The target was a long-chain-fatty-acid--CoA ligase from Rotaria, or possibly one domain of it.

Target sequence: MIHEIGSGMVHMGLKKSNETLVGIYASANVHYALLLYASWPFSFVPVGIYDSLGIDAVRYITKHANLKIIFADNMQRVKNLIEYRESTSTLETIVSLLEPSFSLIEQAKSKGIQLITYDELIKMGRNNPTEPQPPQPTDTALILYTSGTTGDPKGNIIISFFIIQAN

Starting binder sequence: SPAIEELSEELAELNRELADVDDDEEEVLQKGARLVQLLQRAAAEGMVVEVRDEIEQAFRNVIDAMRRLRDRRQ

Structure prediction before any mutation:
């Protein structure tokens, strides 16, 4: 499953690089962890999008991080991604945990967005396996957006991989 | 601060659990989800610097657990 998700993302056109950012618009559950584990072997950088920053955060983070792909764990989050897509957005693919309606798929398509499921992505990766490209110790592992502690409305926290041999 | 102490203790417990996690993919996923929850809380409350060492250890432990899972597939 983990390898299939990562290979699926490469098949969808994501470059194996620490410059490749992957949006996660989901609650902090096992599916979120699955996406981290699927991203890291290919040097992808997960970018967290969460509701506590407000609805405008979806639009801001998508544009600021130039996200091409975003995973969403429910239909309201899928709808938010479609409704708040700017015409200059780099967003090309939404991957839904749950099965979207045909109407929602067509709405996404009208805005140039491919809306697929986790299961469809897994199938793509199963049919198109590819070799990992592991990150370097100083590469970025995760980006979190936050409002800051001093009233700064926008900040981000960048967590690097620190490869320390646990031996 | 009581909030920092509570978060630090939760991360310390997670790190003890991660160091001992079996090669069960579901358990590694559940511990990863817990790590994300604690990271999001630390970020939202502006306490990431205060618990940085615990966060870094948790990433090392998660990465090591992932490596053990991958190595069994070879």
């Amino acid at each position: 499953m983990i390898h299939e998700i990562g290979s699926g993302m490469v098949h969808m056109g994501l470059k194996k690089s620490n410059e490749t950012l992957v949006g996660i618009y989901a609650s902090a559950n096992v599916h979120y962890a699955l996406l981290l584990y699927a991203s890291w072997p290919f040097s992808f950088v997960p970018v967290g999008i969460y509701d506590s920053l407000g609805i405008d955060a979806v639009r801001y983070i998508t544009k600021h991080a130039n996200l091409k792909i975003i995973f969403a764990d429910n239909m309201q989050r899928v709808k938010n991604l479609i409704e708040y897509r700017e015409s200059t957005s780099t967003l090309e693919t939404i991957v839904s945990l749950l099965e979207p309606s045909f109407s929602l798929i067509e709405q996404a398509k009208s805005k140039g967005i491919q809306l697929i499921t986790y299961d469809e992505l897994i199938k793509m990766g199963r049919n198109n396996p590819t070799e990992p490209q592991p990150p370097q110790p100083t590469d970025t592992a995760l980006i979190l957006y936050t409002s800051g502690t001093t009233g700064d409305p926008k900040g981000n926290i960048i967590i690097s991989f620190f490869i320390i041999q646990a031996n | 601060s009581p909030a920092i102490e509570e978060l630090s203790e939760e991360l310390a417990e997670l790190n003890r659990e991660l160091a001992d996690v079996d090669d069960d993919e579901e358990e590694v996923l559940q511990k990863g989800a817990r790590l994300v929850q604690l990271l999001q809380r630390a970020a939202a409350e502006g306490m990431v610097v205060e618990v940085r060492d615990e966060i870094e250890q948790a990433f090392r432990n998660v990465i090591d657990a992932m490596r053990r899972l991958r190595d069994r597939r070879q």

All structures and effects described here came from comparing computed models of the complex, and none was measured.

The first variant was p.Glu45His/p.Glu56Ile. Binder Glu45, in the second helix, had no steady contact with the target, and Glu56, in the third, only grazed target Phe162. With these substitutions, the complex was predicted to form less readily than with the starting design, which remained the current lead. The variant could not be placed reliably on the target. Losing two negative charges may have mattered, but such sparse contacts offered no explanation.

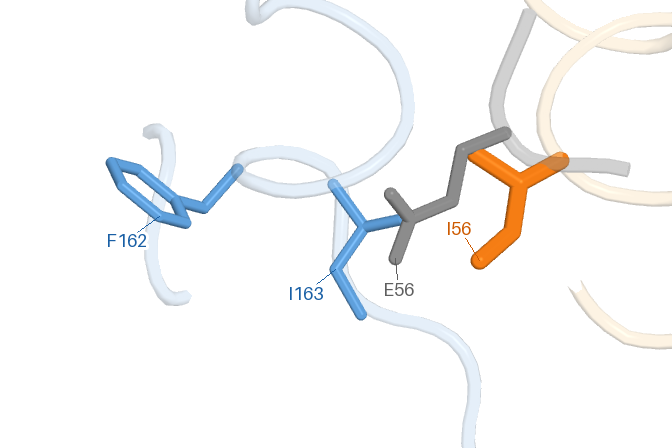
The p.Glu56Ile substitution near target Phe162 and Ile163, with the old side chain in gray, the new one in orange and target residues in blue. In every panel, a dashed line is a polar contact in that particular model; the discussion ignores those that don't recur across predictions.

In p.Leu29Val/p.Phe59Tyr, both substitutions fell on hydrophobic contacts. Binder Leu29 had rested against target Val30, Ala33, Leu34 and Tyr37, and binder Phe59 against target Trp40 and Ile159. When the pair was applied, modelled contact with the target weakened greatly, and no trustworthy binding arrangement emerged. Valine has less reach than leucine, and tyrosine brings a hydroxyl that is costly to bury, so either could have been responsible.

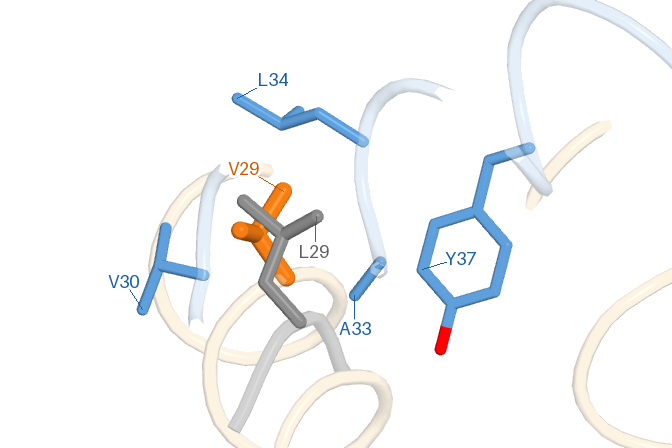
The p.Leu29Val substitution beside target Val30, Ala33, Leu34 and Tyr37.

Next came p.Ala33Ser, in the binder's second helix, where the alanine had sat against target Asn29 and Val30. This variant was predicted to bind worse than the current lead, and its position on the target was uncertain. Serine is only a little larger, but it is polar and less favorable in a helix, so it probably suited this close contact less than a methyl group did.

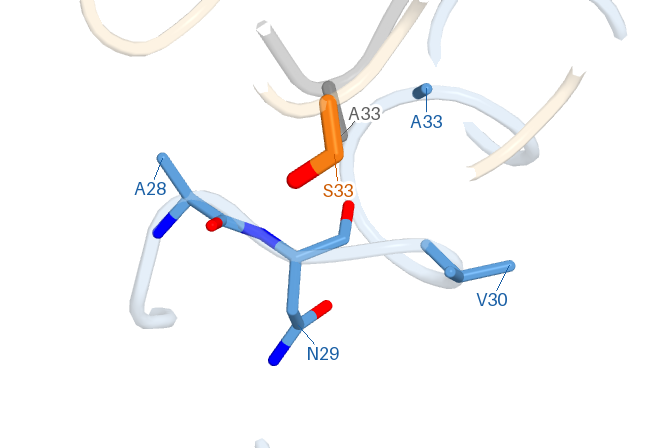
The p.Ala33Ser substitution with target Ala28, Asn29, Val30 and Ala33.

The p.Phe59Arg/p.Val62Asp variant altered the binder's third helix, where Phe59 had touched target Trp40 and Ile159, and Val62 had touched target Tyr37. With these swapped in, the design ended up a much weaker binder in the prediction, with no dependable docking. Charged groups facing aromatic and aliphatic side chains would probably give up water for little return, although the two effects could not be separated.

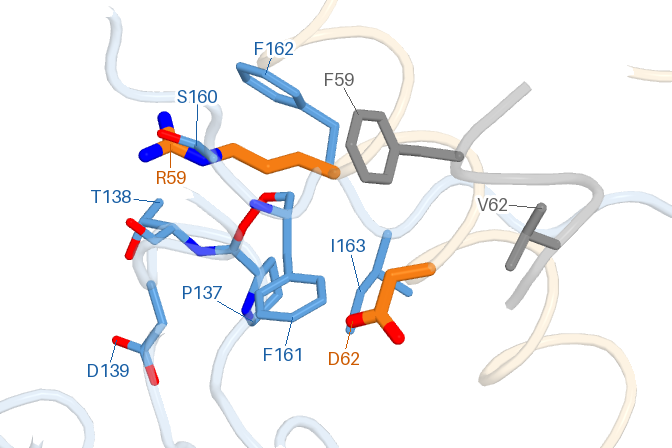
The p.Phe59Arg/p.Val62Asp variant laid onto the earlier design's pose, with target Pro137 to Asp139 and Ser160 to Ile163.

The p.Arg70Ala substitution lay near the end of the binder's third helix, where the arginine had made no lasting contact with the target. The variant was expected to bind less tightly than the current lead. The model could not settle on a placement, and no lost contact accounted for that. Arginine may have contributed indirectly, through overall charge or the binder's own fold.

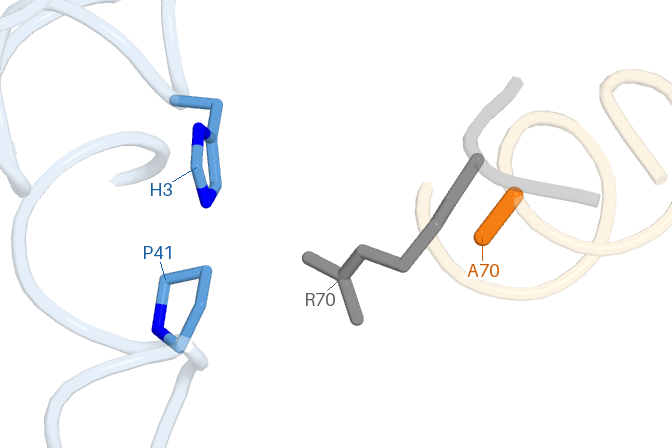
The p.Arg70Ala substitution with target His3 and Pro41.

With p.Glu56Leu, the binder glutamate that had brushed target Phe162 was replaced on its own. The computed result was weaker binding than the current lead, again without a reliable arrangement. Both variants with a hydrophobic residue here had now lost ground, suggesting that this edge position preferred a polar side chain despite its nonpolar neighbor.

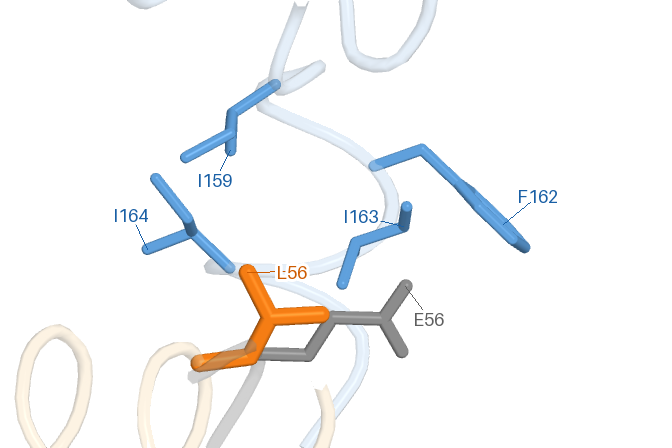
The p.Glu56Leu substitution near target Ile159, Phe162, Ile163 and Ile164.

The p.Ala33Tyr variant put an aromatic ring where the binder's alanine had met target Asn29 and Val30. Its complex was predicted to form far less readily, and the binder found no convincing position. The ring probably needed more room than was available. Together with the serine result, this suggested a site suited to something both small and nonpolar.

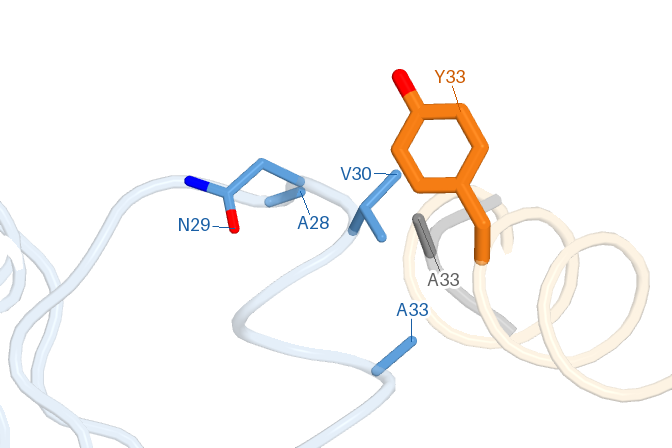
The p.Ala33Tyr substitution with target Ala28, Asn29, Val30 and Ala33.

In p.Leu29Met, a straight side chain replaced the branched binder leucine that had nestled among target Val30, Ala33, Leu34 and Tyr37. Once it was applied, predicted contact with the target weakened, and the docking was doubtful. Methionine is also hydrophobic and similar in size, so this patch seemed to select for leucine's shape as well.

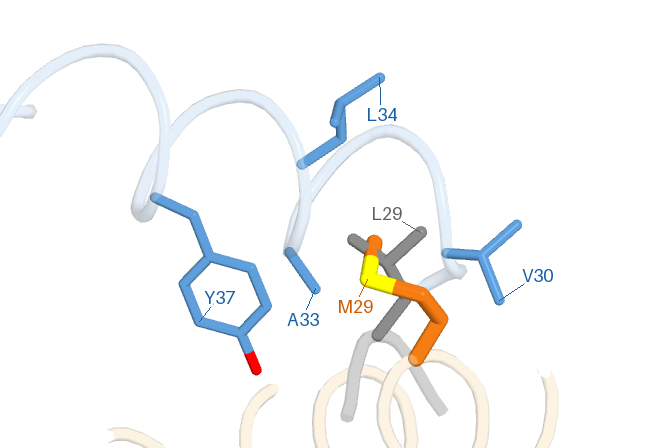
The p.Leu29Met substitution beside target Val30, Ala33, Leu34 and Tyr37.

The p.Phe59Met substitution removed the binder ring that had leaned on target Trp40 and Ile159. This variant was predicted to bind far better, and it became the current lead. Met59 packed against target Trp40 and Leu142, and the binder shifted. Binder Gln40 gained a hydrogen bond to the backbone of target Ala26, while binder Ala43 met target Tyr50 and formed a backbone-to-backbone hydrogen bond with target Ser147. The bond from binder Gln37 to the backbone of target Ala28 was lost. A flexible, uncharged chain probably fitted beside Trp40 more easily than a rigid ring, letting the binder settle differently.

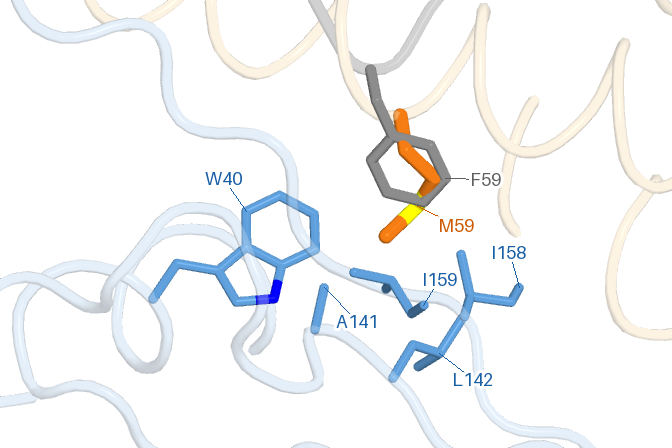
The p.Phe59Met substitution among target Trp40, Ala141, Leu142, Ile158 and Ile159.

On this new background came p.Val36Ile/p.Val48Asp. Binder Val36 had packed against target Ala28 and Tyr32, whereas Val48, in a binder loop, had only skimmed target Thr146. With both swapped in, the design was modelled as a much weaker binder than the current lead. Ile36 kept the old partners and added target Leu36, while Asp48 held no steady contact. Binder Ala43 and Ala44 lost their backbone hydrogen bonds with target Ser147. Either extra bulk at 36 or charge at 48 could have displaced that stretch.

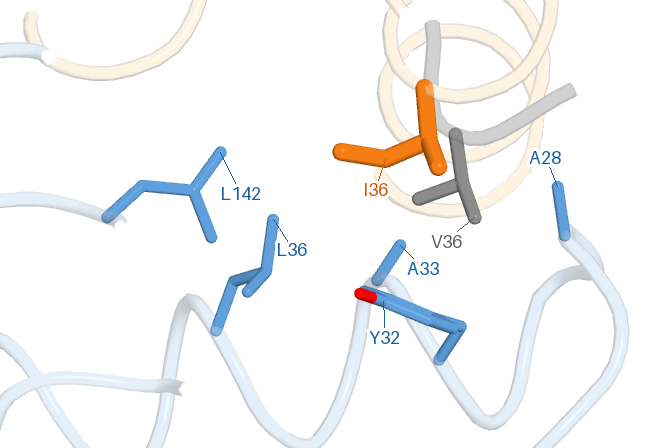
The p.Val36Ile substitution with target Ala28, Tyr32, Ala33, Leu36 and Leu142.

The p.Arg52Met substitution changed a residue in the binder's third helix that had lightly touched target Ile157, Ile158 and Ile159. The variant was expected to bind less tightly than the current lead. Met52 still only grazed Ile157 and Ile159. It apparently gained no real packing in exchange for arginine's charge and length, though the contacts changed too little to show a cause.

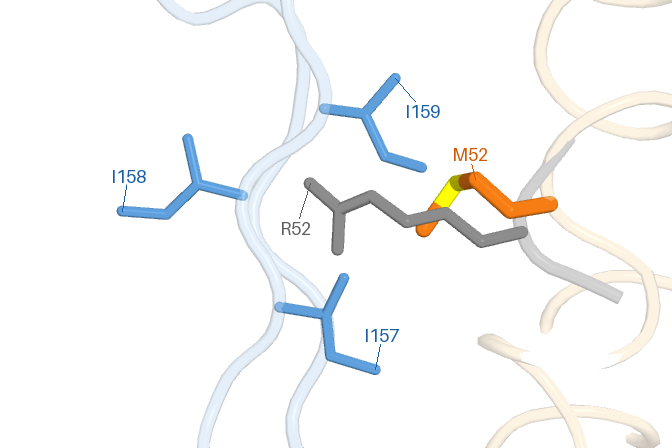
The p.Arg52Met substitution near target Ile157, Ile158 and Ile159.

In p.Leu29Ala/p.Met59Tyr, the old binder residues were Leu29, then against target Val30, Leu34 and Tyr37, and Met59, against target Trp40 and Leu142. The prediction showed far weaker binding than the current lead, and no credible arrangement was found. Alanine presumably left the first patch underfilled, while tyrosine returned a rigid ring to the second. The blame could not be divided between them.

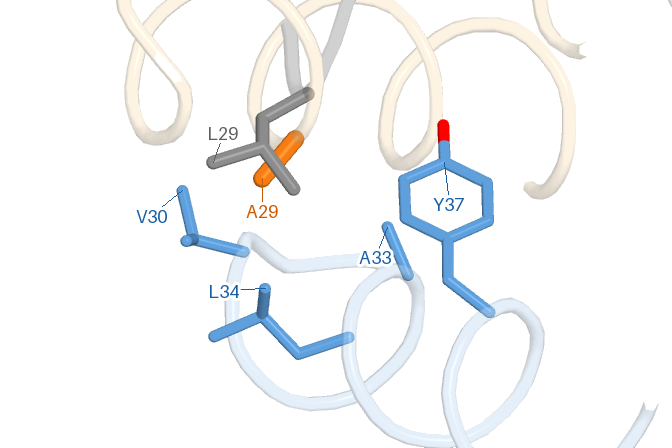
The p.Leu29Ala substitution beside target Val30, Ala33, Leu34 and Tyr37.

The p.Gly32Leu variant added a side chain in the binder's second helix, where glycine had made only faint contact with target Ala33 and Tyr37. Its complex was predicted to form less readily. Leu32 did pack against target Ala33, Leu36 and Trp40, and there were gains elsewhere, including the bond from binder Gln37 to target Ala28. However, binder Val28 lost its backbone hydrogen bond to target Tyr37, binder Ala33 left target Val30, and binder Leu39 left target Leu144. The leucine may have acted as a wedge, making its own contacts at its neighbors' expense.

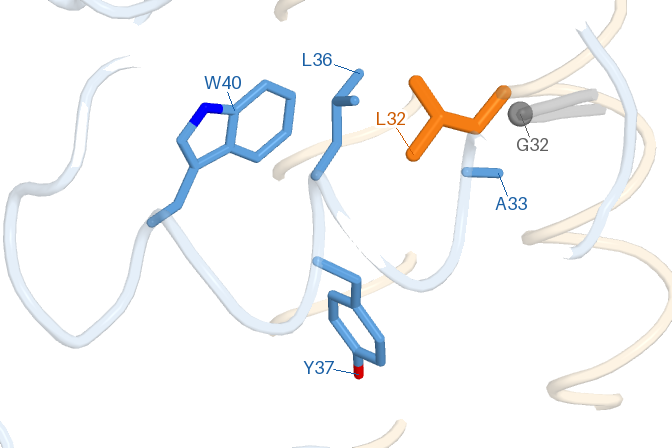
The p.Gly32Leu substitution with target Ala33, Leu36, Tyr37 and Trp40.

For p.Arg52Thr/p.Val62Leu, binder Arg52 had lain loosely along target Ile157 to Ile159, and binder Val62 had packed against target Tyr37 and Trp40. When these substitutions were applied, computed contact with the target weakened sharply. Thr52 had no steady partner, and Leu62 only brushed Tyr37. Binder Val28 lost both its packing and its backbone hydrogen bond with Tyr37, while binder Ala43 traded target Tyr50 for Leu144. The larger leucine may have upset the fit around Tyr37, but removing Arg52 had already been unfavorable alone and could have contributed.

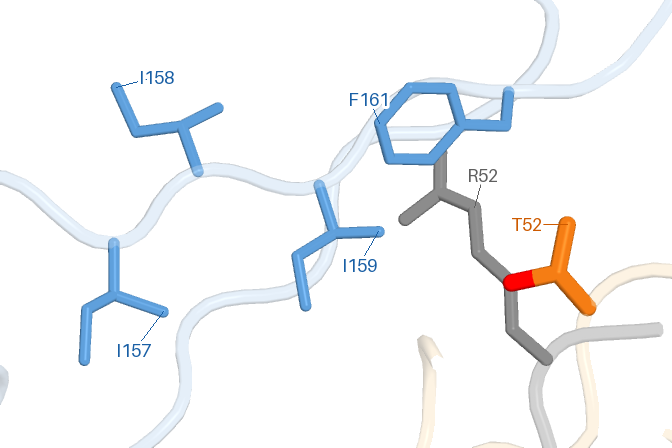
The p.Arg52Thr substitution near target Ile157, Ile158, Ile159 and Phe161.

The p.Val28Leu/p.Val48Pro variant changed binder Val28, which had packed against target Tyr37 and hydrogen-bonded to it through the backbone, and binder Val48, which had skimmed target Thr146. It was predicted to bind better and became the current lead. Leu28 kept both interactions with Tyr37, while Pro48 made no steady contact. As the binder shifted, its Leu29 regained target Ala33, its Gln37 regained the bond to the backbone of target Ala28, and its Leu39 moved from target Leu144 to Ile159. Binder Gln40 lost its bond to target Ala26, and binder Ala43 left target Tyr50. Leucine favors helices more than valine does and proline may have stiffened the loop, but neither was tested alone.

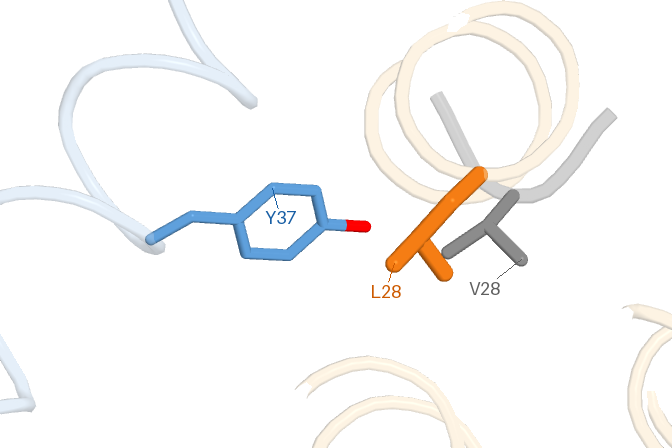
The p.Val28Leu substitution beside target Tyr37.

The best design overall carried p.Val28Leu/p.Val48Pro/p.Phe59Met. It was predicted to bind far better than the starting design, and its interface was modelled with confidence.

Final binder sequence: SPAIEELSEELAELNRELADVDDDEEELLQKGARLVQLLQRAAAEGMPVEVRDEIEQAMRNVIDAMRRLRDRRQ

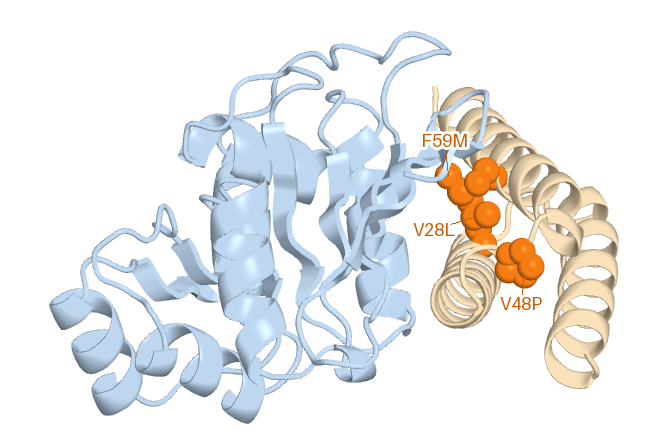
The final complex, with the target in pale blue, the binder in pale orange and the side chains that differ from the start as orange spheres.

The predictions favored a closely fitted hydrophobic face over the target's helical residues Val30 to Trp40. Binder Leu28, Leu29, Val62 and Met66 gathered around target Tyr37, which also hydrogen-bonded to the backbone of Leu28, and binder Met59, Val62, Ile63 and Met66 covered target Trp40. Binder Val36 and Gln37 held target Ala28, and binder Gln40 met target Tyr50. Binder Leu39, Met47, Ile55, Glu56, Met59 and Ile63 extended the interface across target Ile157, Ile159, Phe161 and Ile164.

The clearest predicted preferences in the binder were flexible methionine at 59, leucine at 29, small nonpolar alanine at 33 and glycine at 32. Leu28 and Pro48 were supported only as a pair, and the case for keeping valine at 36 and 62 also rested on combined substitutions. The models argued against added bulk at 32 or 33, against rings at 59, and against placing charge at 59 and 62 together. They also favored keeping the peripheral Arg52, Glu56 and Arg70, since even replacing these lightly engaged or unengaged residues lowered predicted binding.